The target was the UPF0125 protein GAK28_00642 from Rhodanobacteraceae.

Target sequence: MAELSVEVAYAGPEGQVVVALVLPVGATVWDAVTRALPGLPAGVEPDPGRLGVFSKKVAADRPLEEGDRVEIYRALILDPMEARRRRASREG

Starting minibinder sequence: SFTPEDALEVLLNAYPDKAGEIQKSFNLIIADPEIKKEFSDKIADAHNDFMNGEIDEGEFISRLATPLFIMTLKAKKKLAQ

Backbone model:
């Protein structure tokens, strides 16, 4: 069989999930992320520059290997107004 | 050095609405020496990358939360056997 079994994991304030996927040999880390999108918590917007495999940062175009667990990391909240609101909410 | 207890404090501060879940997950991880060791290594790597400027705070927090989640699943699976 010319297929790979992989997982995509996300853990953040929106929720946490592991999505199991089967993809063709030659698929990339980004292909796995794209296929996992429907299974991710609402509001998660993966960044191709913020991905990992087994807790090591990787490029989005890295080819997948059988048994890989792709990890989607979060960006820092970039909007100063949003960061201020989050801080106030935690204190409230 | 950056310990599992340091990672717990960071995660509790970042996600106060999930404090109970985070604490429960942490307790499962530290109860198993092998899983604790693996968790410790992953968070130490994340902390080093953060202190070296290779990742920002958001990515740092993610690289603490992800192994907390994954290692908790591993711990639960071991207990179910």
């Amino acid at each position: 069989m010319a297929e790979l079994s992989v997982e995509v994991a996300y853990a953040g304030p929106e929720g946490q999930v592991v999505v199991a996927l089967v993809l063709p040999v030659g698929a990339t880390v980004w292909d796995a992320v794209t296929r996992a999108l429907p299974g991710l918590p609402a509001g998660v917007e993966p960044d191709p520059g913020r991905l990992g495999v087994f807790s090591k940062k990787v490029a989005a175009d890295r080819p997948l290997e059988e048994g890989d667990r792709v990890e989607i990391y979060r960006a820092l909240i970039l909007d100063p107004m949003e960061a201020r609101r989050r801080r106030a909410s935690r204190e409230g | 050095s950056f310990t599992p207890e340091d990672a717990l404090e960071v995660l509790l501060n970042a996600y106060p609405d999930k404090a109970g879940e985070i604490q429960k997950s942490f307790n499962l991880i530290i109860a198993d020496p092998e899983i604790k060791k693996e968790f410790s290594d992953k968070i130490a790597d994340a902390h080093n990358d953060f202190m070296n400027g290779e990742i920002d705070e958001g990515e740092f927090i993610s690289r603490l939360a992800t192994p907390l989640f994954i290692m908790t699943l591993k711990a639960k699976k071991k207990l179910a056997q």

All structures, and all verdicts on whether a change helped, hurt or preserved binding, were computed rather than measured.

## Design 1: Ile at 18

The first design put isoleucine in place of Lys18, a binder loop residue that rested against the target's Pro13. Against the running best, here the starting sequence, the change was predicted to lose heavily on binding. The complex could no longer be modelled reliably. Lysine's long, flexible chain may have fitted against the proline ring in a way that a short, branched one could not.

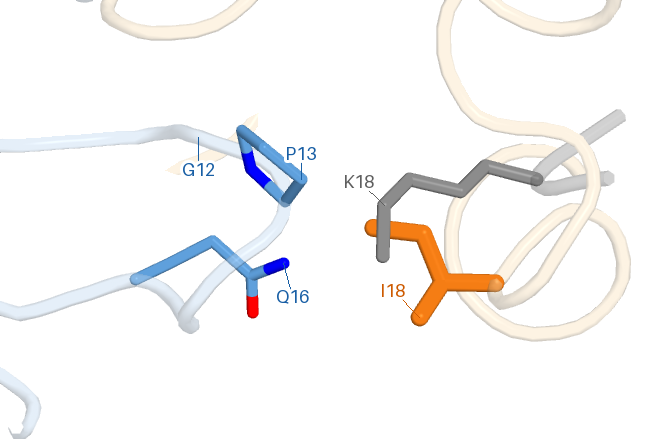
Isoleucine (orange) in place of Lys18 (gray), with target residues Gly12, Pro13 and Gln16 in blue. Only one of the repeated predictions is pictured each time, with dashes for its possible hydrogen bonds; the text goes by what most predictions agree on, which may be fewer bonds.

## Design 2: Leu at 21

Leucine in place of Glu21, in the binder's second helix, removed a hydrogen bond partner of the target's Gln16. Relative to the running best, this made for a poorer predicted binder. Leucine only grazed Gln16. Elsewhere, binder Tyr15 and Asp49 gained contacts, while Glu57 left target Leu76 and Glu59 lost its backbone hydrogen bond to target Arg74. A hydrophobic group with little to bury itself against was probably a liability.

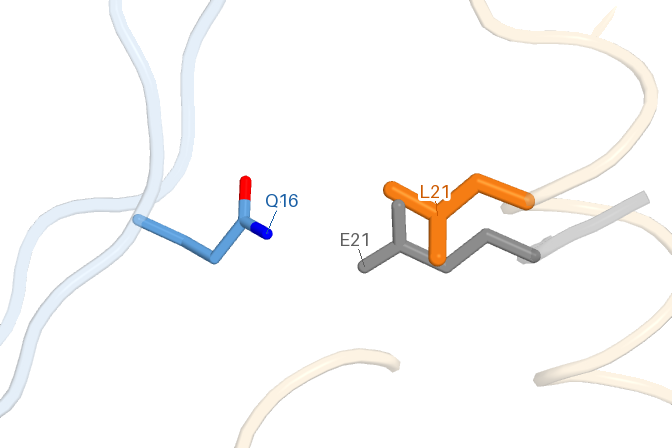
Leucine in place of Glu21, with target Gln16.

## Design 3: Ile at 69

Phe69, in the binder's fourth helix, lay across the target strand residues Ala11, Gln16, Val17 and Val18. With isoleucine in place of Phe69, the complex showed severely impaired binding in the prediction. No dependable arrangement of the two proteins emerged. Although also hydrophobic, isoleucine probably lacked the breadth and reach of the aromatic ring.

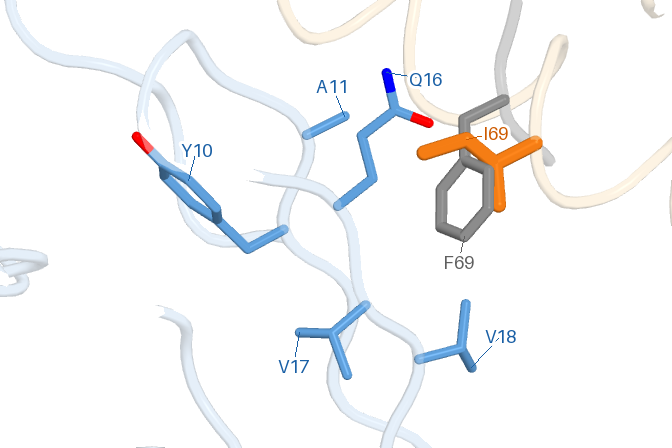
Isoleucine in place of Phe69, with target Ala11, Gln16, Val17 and Val18.

## Design 4: Asp at 21

Aspartate in place of Glu21 kept the charge but shortened the side chain that had hydrogen bonded to target Gln16. All told, the variant was expected to bind about as well as the running best, and it was not kept. Aspartate made no lasting target contact, while binder Glu57 gained a salt bridge to target Arg86. The bond to Gln16 therefore appeared dispensable.

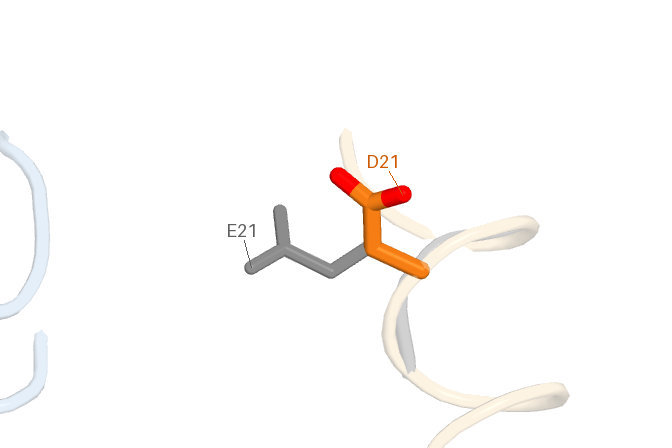
Aspartate in place of Glu21, with the old binder superimposed on the new pose.

## Design 5: Ser at 59

This design had serine in place of Glu59, in the fourth helix. The glutamate had formed salt bridges with target Arg50 and Lys57, leaned on Tyr73 and shared a backbone hydrogen bond with Arg74. Against the running best, serine was predicted to lose by a wide margin. The binder's placement became uncertain, plausibly because a small, neutral side chain could neither reach nor balance the positive charges.

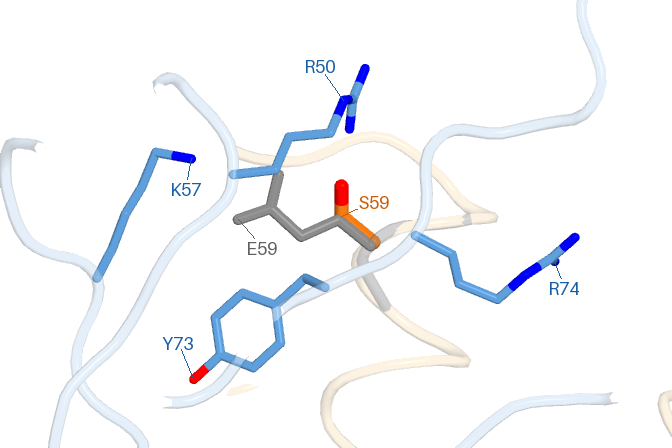
Serine in place of Glu59, overlaid on the earlier pose with target Arg50, Lys57, Tyr73 and Arg74.

## Design 6: Glu at 52

Glutamate in place of Asn52 added a charge at a third-helix position that had no stable contact with the target. Relative to the running best, the change gave a roughly equivalent predicted binder and was set aside. The glutamate did not engage the target either, which probably explained its lack of effect.

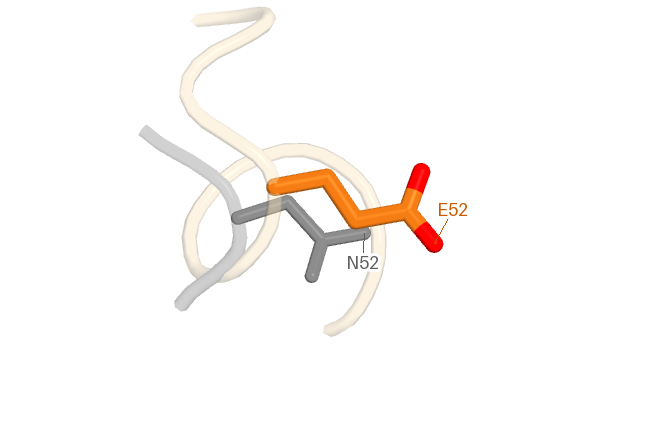
Glutamate in place of Asn52, with no target residue nearby.

## Design 7: Lys at 21

Lysine in place of Glu21 reversed the charge of the residue bonded to target Gln16. Following this change, the complex showed essentially unchanged computed binding, and the running best stood. Lysine found no steady partner; binder Tyr15 gained contact with target Gly12, and binder Glu59 lost its backbone bond to target Arg74. Since either charge was tolerated and leucine was not, position 21 seemed to need polarity more than a particular bond.

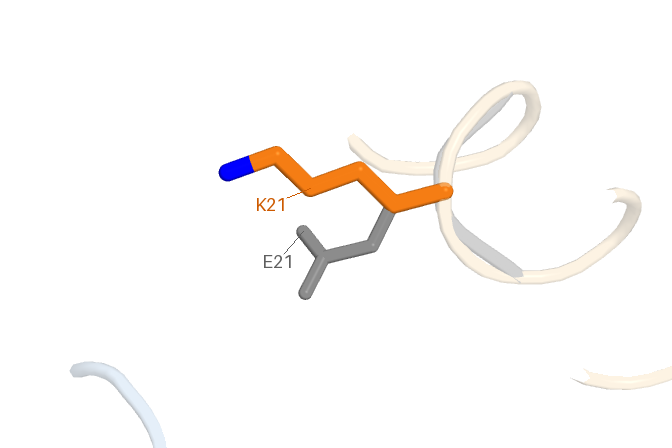
Lysine in place of Glu21, with the old binder superimposed on the new pose.

## Design 8: Trp at 16

Tryptophan in place of Pro16 put a large ring at a loop position that had made no persistent target contact. All told, the variant was predicted to bind more weakly. Tryptophan touched and hydrogen bonded to target Asp79, and other contacts appeared elsewhere, but binder Glu59 lost its salt bridge to target Arg50 and its backbone bond to Arg74. Those losses, or a loop loosened by removing proline, may have outweighed the gains.

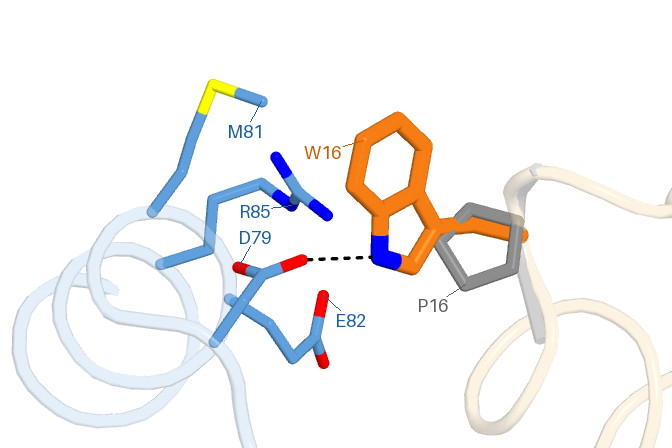
Tryptophan in place of Pro16, with the old binder overlaid on the new pose near target Asp79, Met81, Glu82 and Arg85.

## Design 9: Ile at 63

Arg63, in the binder's fourth helix, hydrogen bonded to the backbone of target Ser55 and lay against Tyr73. Against the running best, isoleucine in place of Arg63 won on predicted binding and was carried forward. Isoleucine nestled against both Ser55 and Tyr73. Binder Asp49 also gained a salt bridge to target Lys56, and binder Glu59 now pressed against target Lys57. A compact, uncharged side chain probably suited the tyrosine ring while easing repulsion from this basic part of the target.

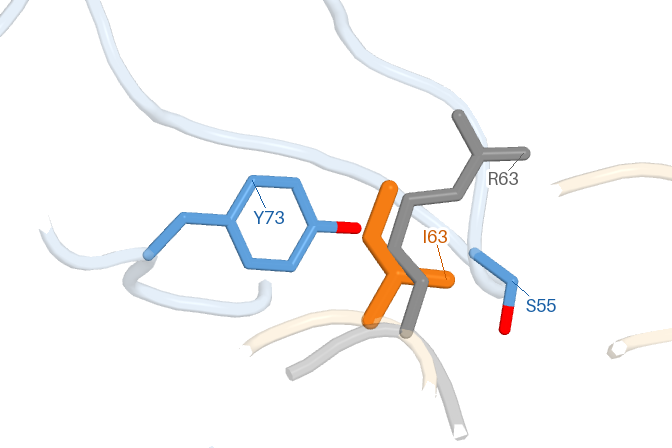
Isoleucine in place of Arg63, with target Ser55 and Tyr73.

## Design 10: Ile at 18, with Ile63

Isoleucine in place of Lys18 was next applied to the new running best, in which the lysine still touched target Pro13. The change made it a far poorer binder in the prediction. Once more, no trustworthy structure of the complex resulted, suggesting that the gain at position 63 could not offset the disturbance to this loop.

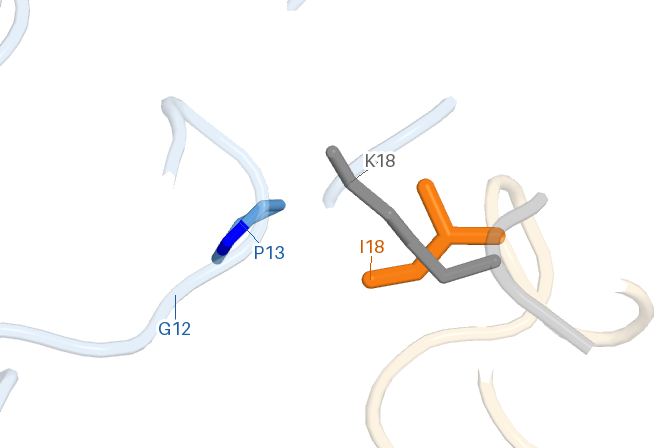
Isoleucine in place of Lys18, with target Gly12 and Pro13.

## Design 11: Ile at 73

The binder's Leu73, in the fourth helix, only brushed target Val18. With isoleucine in place of Leu73, the modelled complex showed impaired binding. The contact with Val18 stayed marginal, and binder Glu21 lost its seemingly dispensable bond to target Gln16. The contacts did not clearly explain the decline.

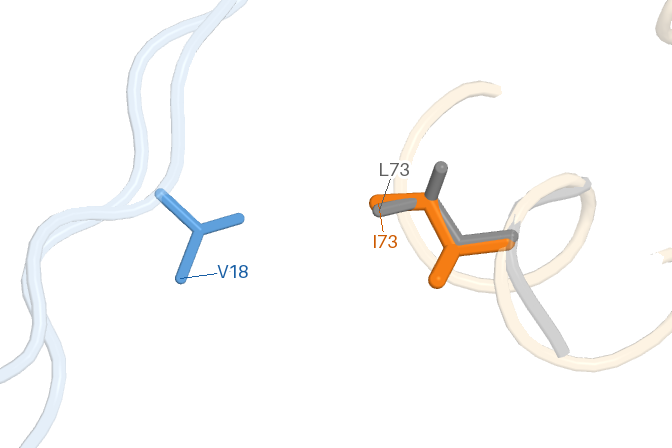
Isoleucine in place of Leu73, with target Val18.

## Design 12: Arg at 59

Arginine in place of Glu59 reversed the charge of the residue that paired with target Arg50 and Lys57 and bonded through its backbone to Arg74. All told, the variant was expected to bind much more weakly. It could not be positioned on the target with confidence. Together with the serine result, this suggested that the site needed a negative charge, with arginine probably adding repulsion.

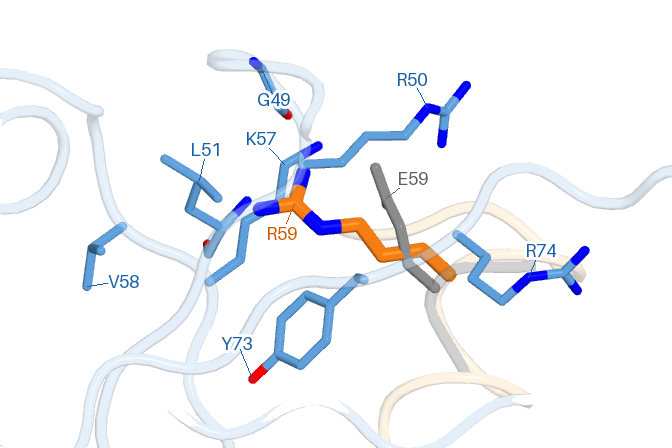
Arginine in place of Glu59, overlaid on the earlier pose with target Arg50, Lys57, Tyr73 and Arg74.

## Design 13: Ile at 66

Thr66, in the binder's fourth helix, sat against target Glu71. Compared with the running best, isoleucine in place of Thr66 won decisively on predicted binding and was retained alongside Ile63. It kept the Glu71 contact and also reached target Ala11 and Tyr73, although binder Phe69 lost touch with Ala11. Exchanging a hydroxyl for an ethyl group preserved the branched shape and probably filled a largely nonpolar space more completely.

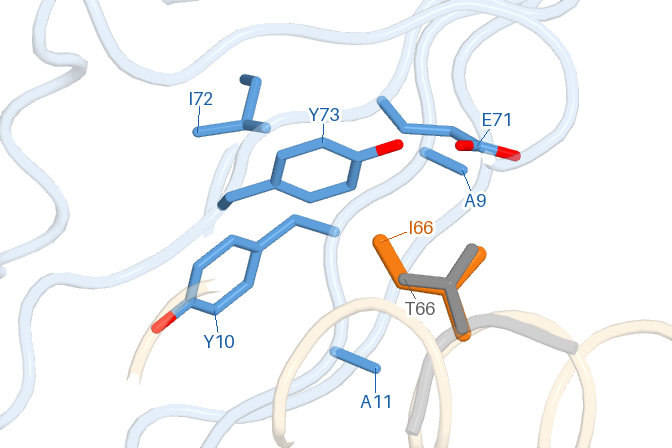
Isoleucine in place of Thr66, with target Tyr10, Ala11, Glu71 and Tyr73.

## Design 14: Phe at 62

Phenylalanine in place of Ser62 enlarged a fourth-helix residue that touched target Tyr73 and hydrogen bonded to the backbone of Arg74. Relative to the running best, it yielded a poorer predicted binder. The ring met target Tyr10, Ala11, Gly12, Tyr73 and Arg74, but the serine's hydrogen bond disappeared, as did the backbone bond from binder Glu59 to Arg74. Broader contact apparently did not repay the loss of a close polar fit.

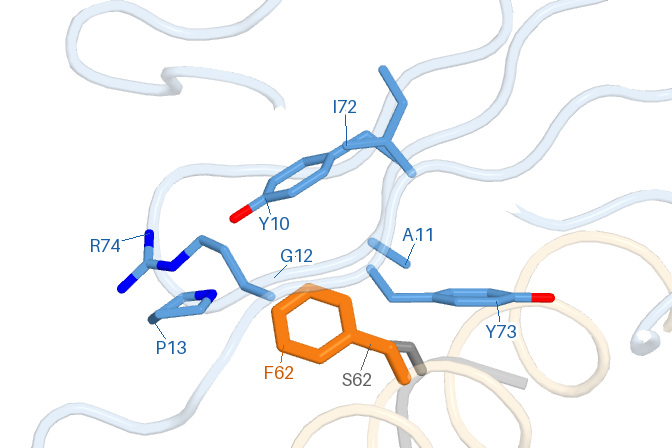
Phenylalanine in place of Ser62, with target Tyr10, Ala11, Gly12, Tyr73 and Arg74.

## Design 15: Thr at 43

Threonine in place of Ile43 introduced a hydroxyl at a third-helix position with no consistent target contact. Following the change, the complex showed about the same computed binding, so Ile43 stayed. Threonine likewise made no lasting contact, suggesting that this position contributed little to the interface.

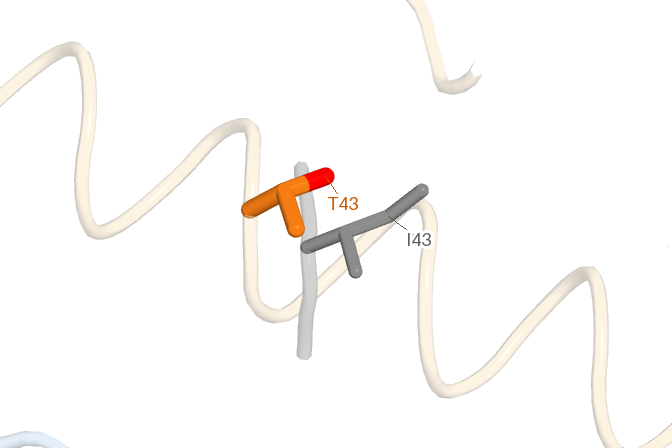
Threonine in place of Ile43, with no target residue nearby.

## Design 16: Ser at 49

Serine in place of Asp49 removed a third-helix carboxylate that formed a salt bridge with target Lys56. All told, the variant was predicted to bind more weakly. Serine scarcely reached the lysine, and binder Asp45 lost its own salt bridge to it. The aspartates, a helical turn apart, may have held Lys56 jointly.

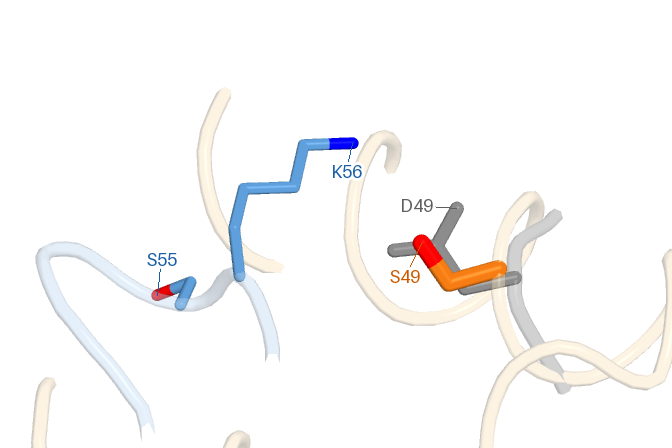
Serine in place of Asp49, with target Ser55 and Lys56.

## Design 17: Ile at 67

Pro67 lay within the binder's fourth helix and made only glancing contact with target Ser55. Against the running best, isoleucine in place of Pro67 came out ahead on predicted binding and was adopted. Its own contact with Ser55 remained slight, but binder Ala65 now settled against target Ala11. Because proline cannot donate a backbone hydrogen bond, replacing it may have regularized the helix and seated its neighbors better.

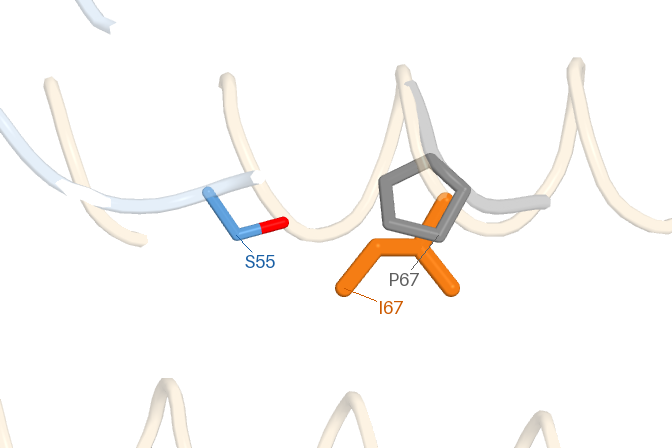
Isoleucine in place of Pro67, with target Ser55.

## Design 18: Phe at 15

Phenylalanine in place of Tyr15 removed the hydroxyl from a loop residue lying against target Pro13. Relative to the running best, it produced a comparable predicted binder and was not carried forward. The ring still met Pro13 and also touched Gly12, so the hydroxyl seemed to matter little.

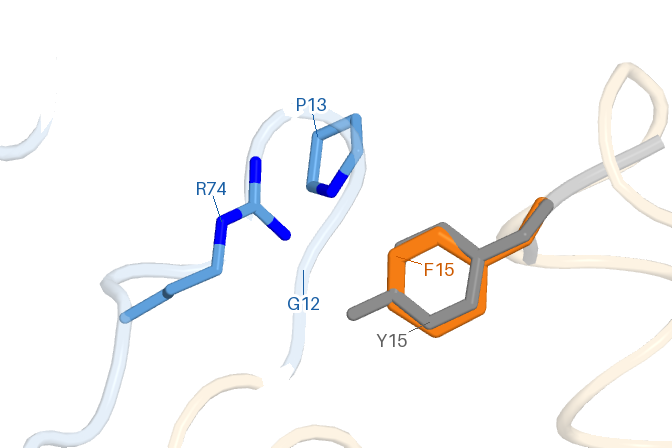
Phenylalanine in place of Tyr15, with target Gly12, Pro13 and Arg74.

## The final design

The best design overall had isoleucine in place of Arg63, Thr66 and Pro67. It was predicted to bind far better than the starting sequence, and its interface was modelled with confidence.

Final sequence: SFTPEDALEVLLNAYPDKAGEIQKSFNLIIADPEIKKEFSDKIADAHNDFMNGEIDEGEFISILAIILFIMTLKAKKKLAQ

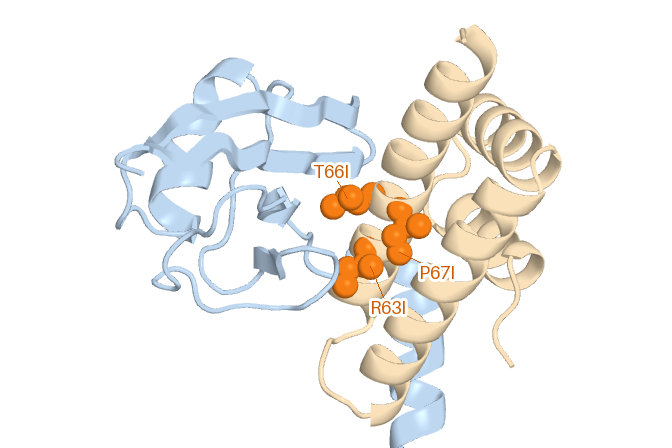
The final complex, with the target in pale blue, the binder in pale orange and the side chains of Ile63, Ile66 and Ile67 as orange spheres.

The predictions favored a binder whose fourth helix presented a hydrophobic face to the target. Isoleucine suited position 63, against target Ser55 and Tyr73, and especially position 66, against Tyr10, Ala11, Glu71 and Tyr73. Position 69 favored an aromatic ring over target Gln16, Val17 and Val18, and position 67 did better with isoleucine than with proline.

Around that face, they favored acidic residues opposite the target's basic loops: binder Glu59 for Arg50 and Lys57, and binder Asp49, accompanied by Asp45, for Lys56. They also preferred a small hydrogen-bonding serine at 62 and lysine at 18, beside target Pro13. Positions 15, 43 and 52 tolerated the changes tried, and position 21 accepted either charge.

The changes to avoid, by these predictions, were removing the negative charge at 49 or 59, adding a bulky ring at 16 or 62, and placing leucine at 21 or isoleucine at 18, 69 or 73.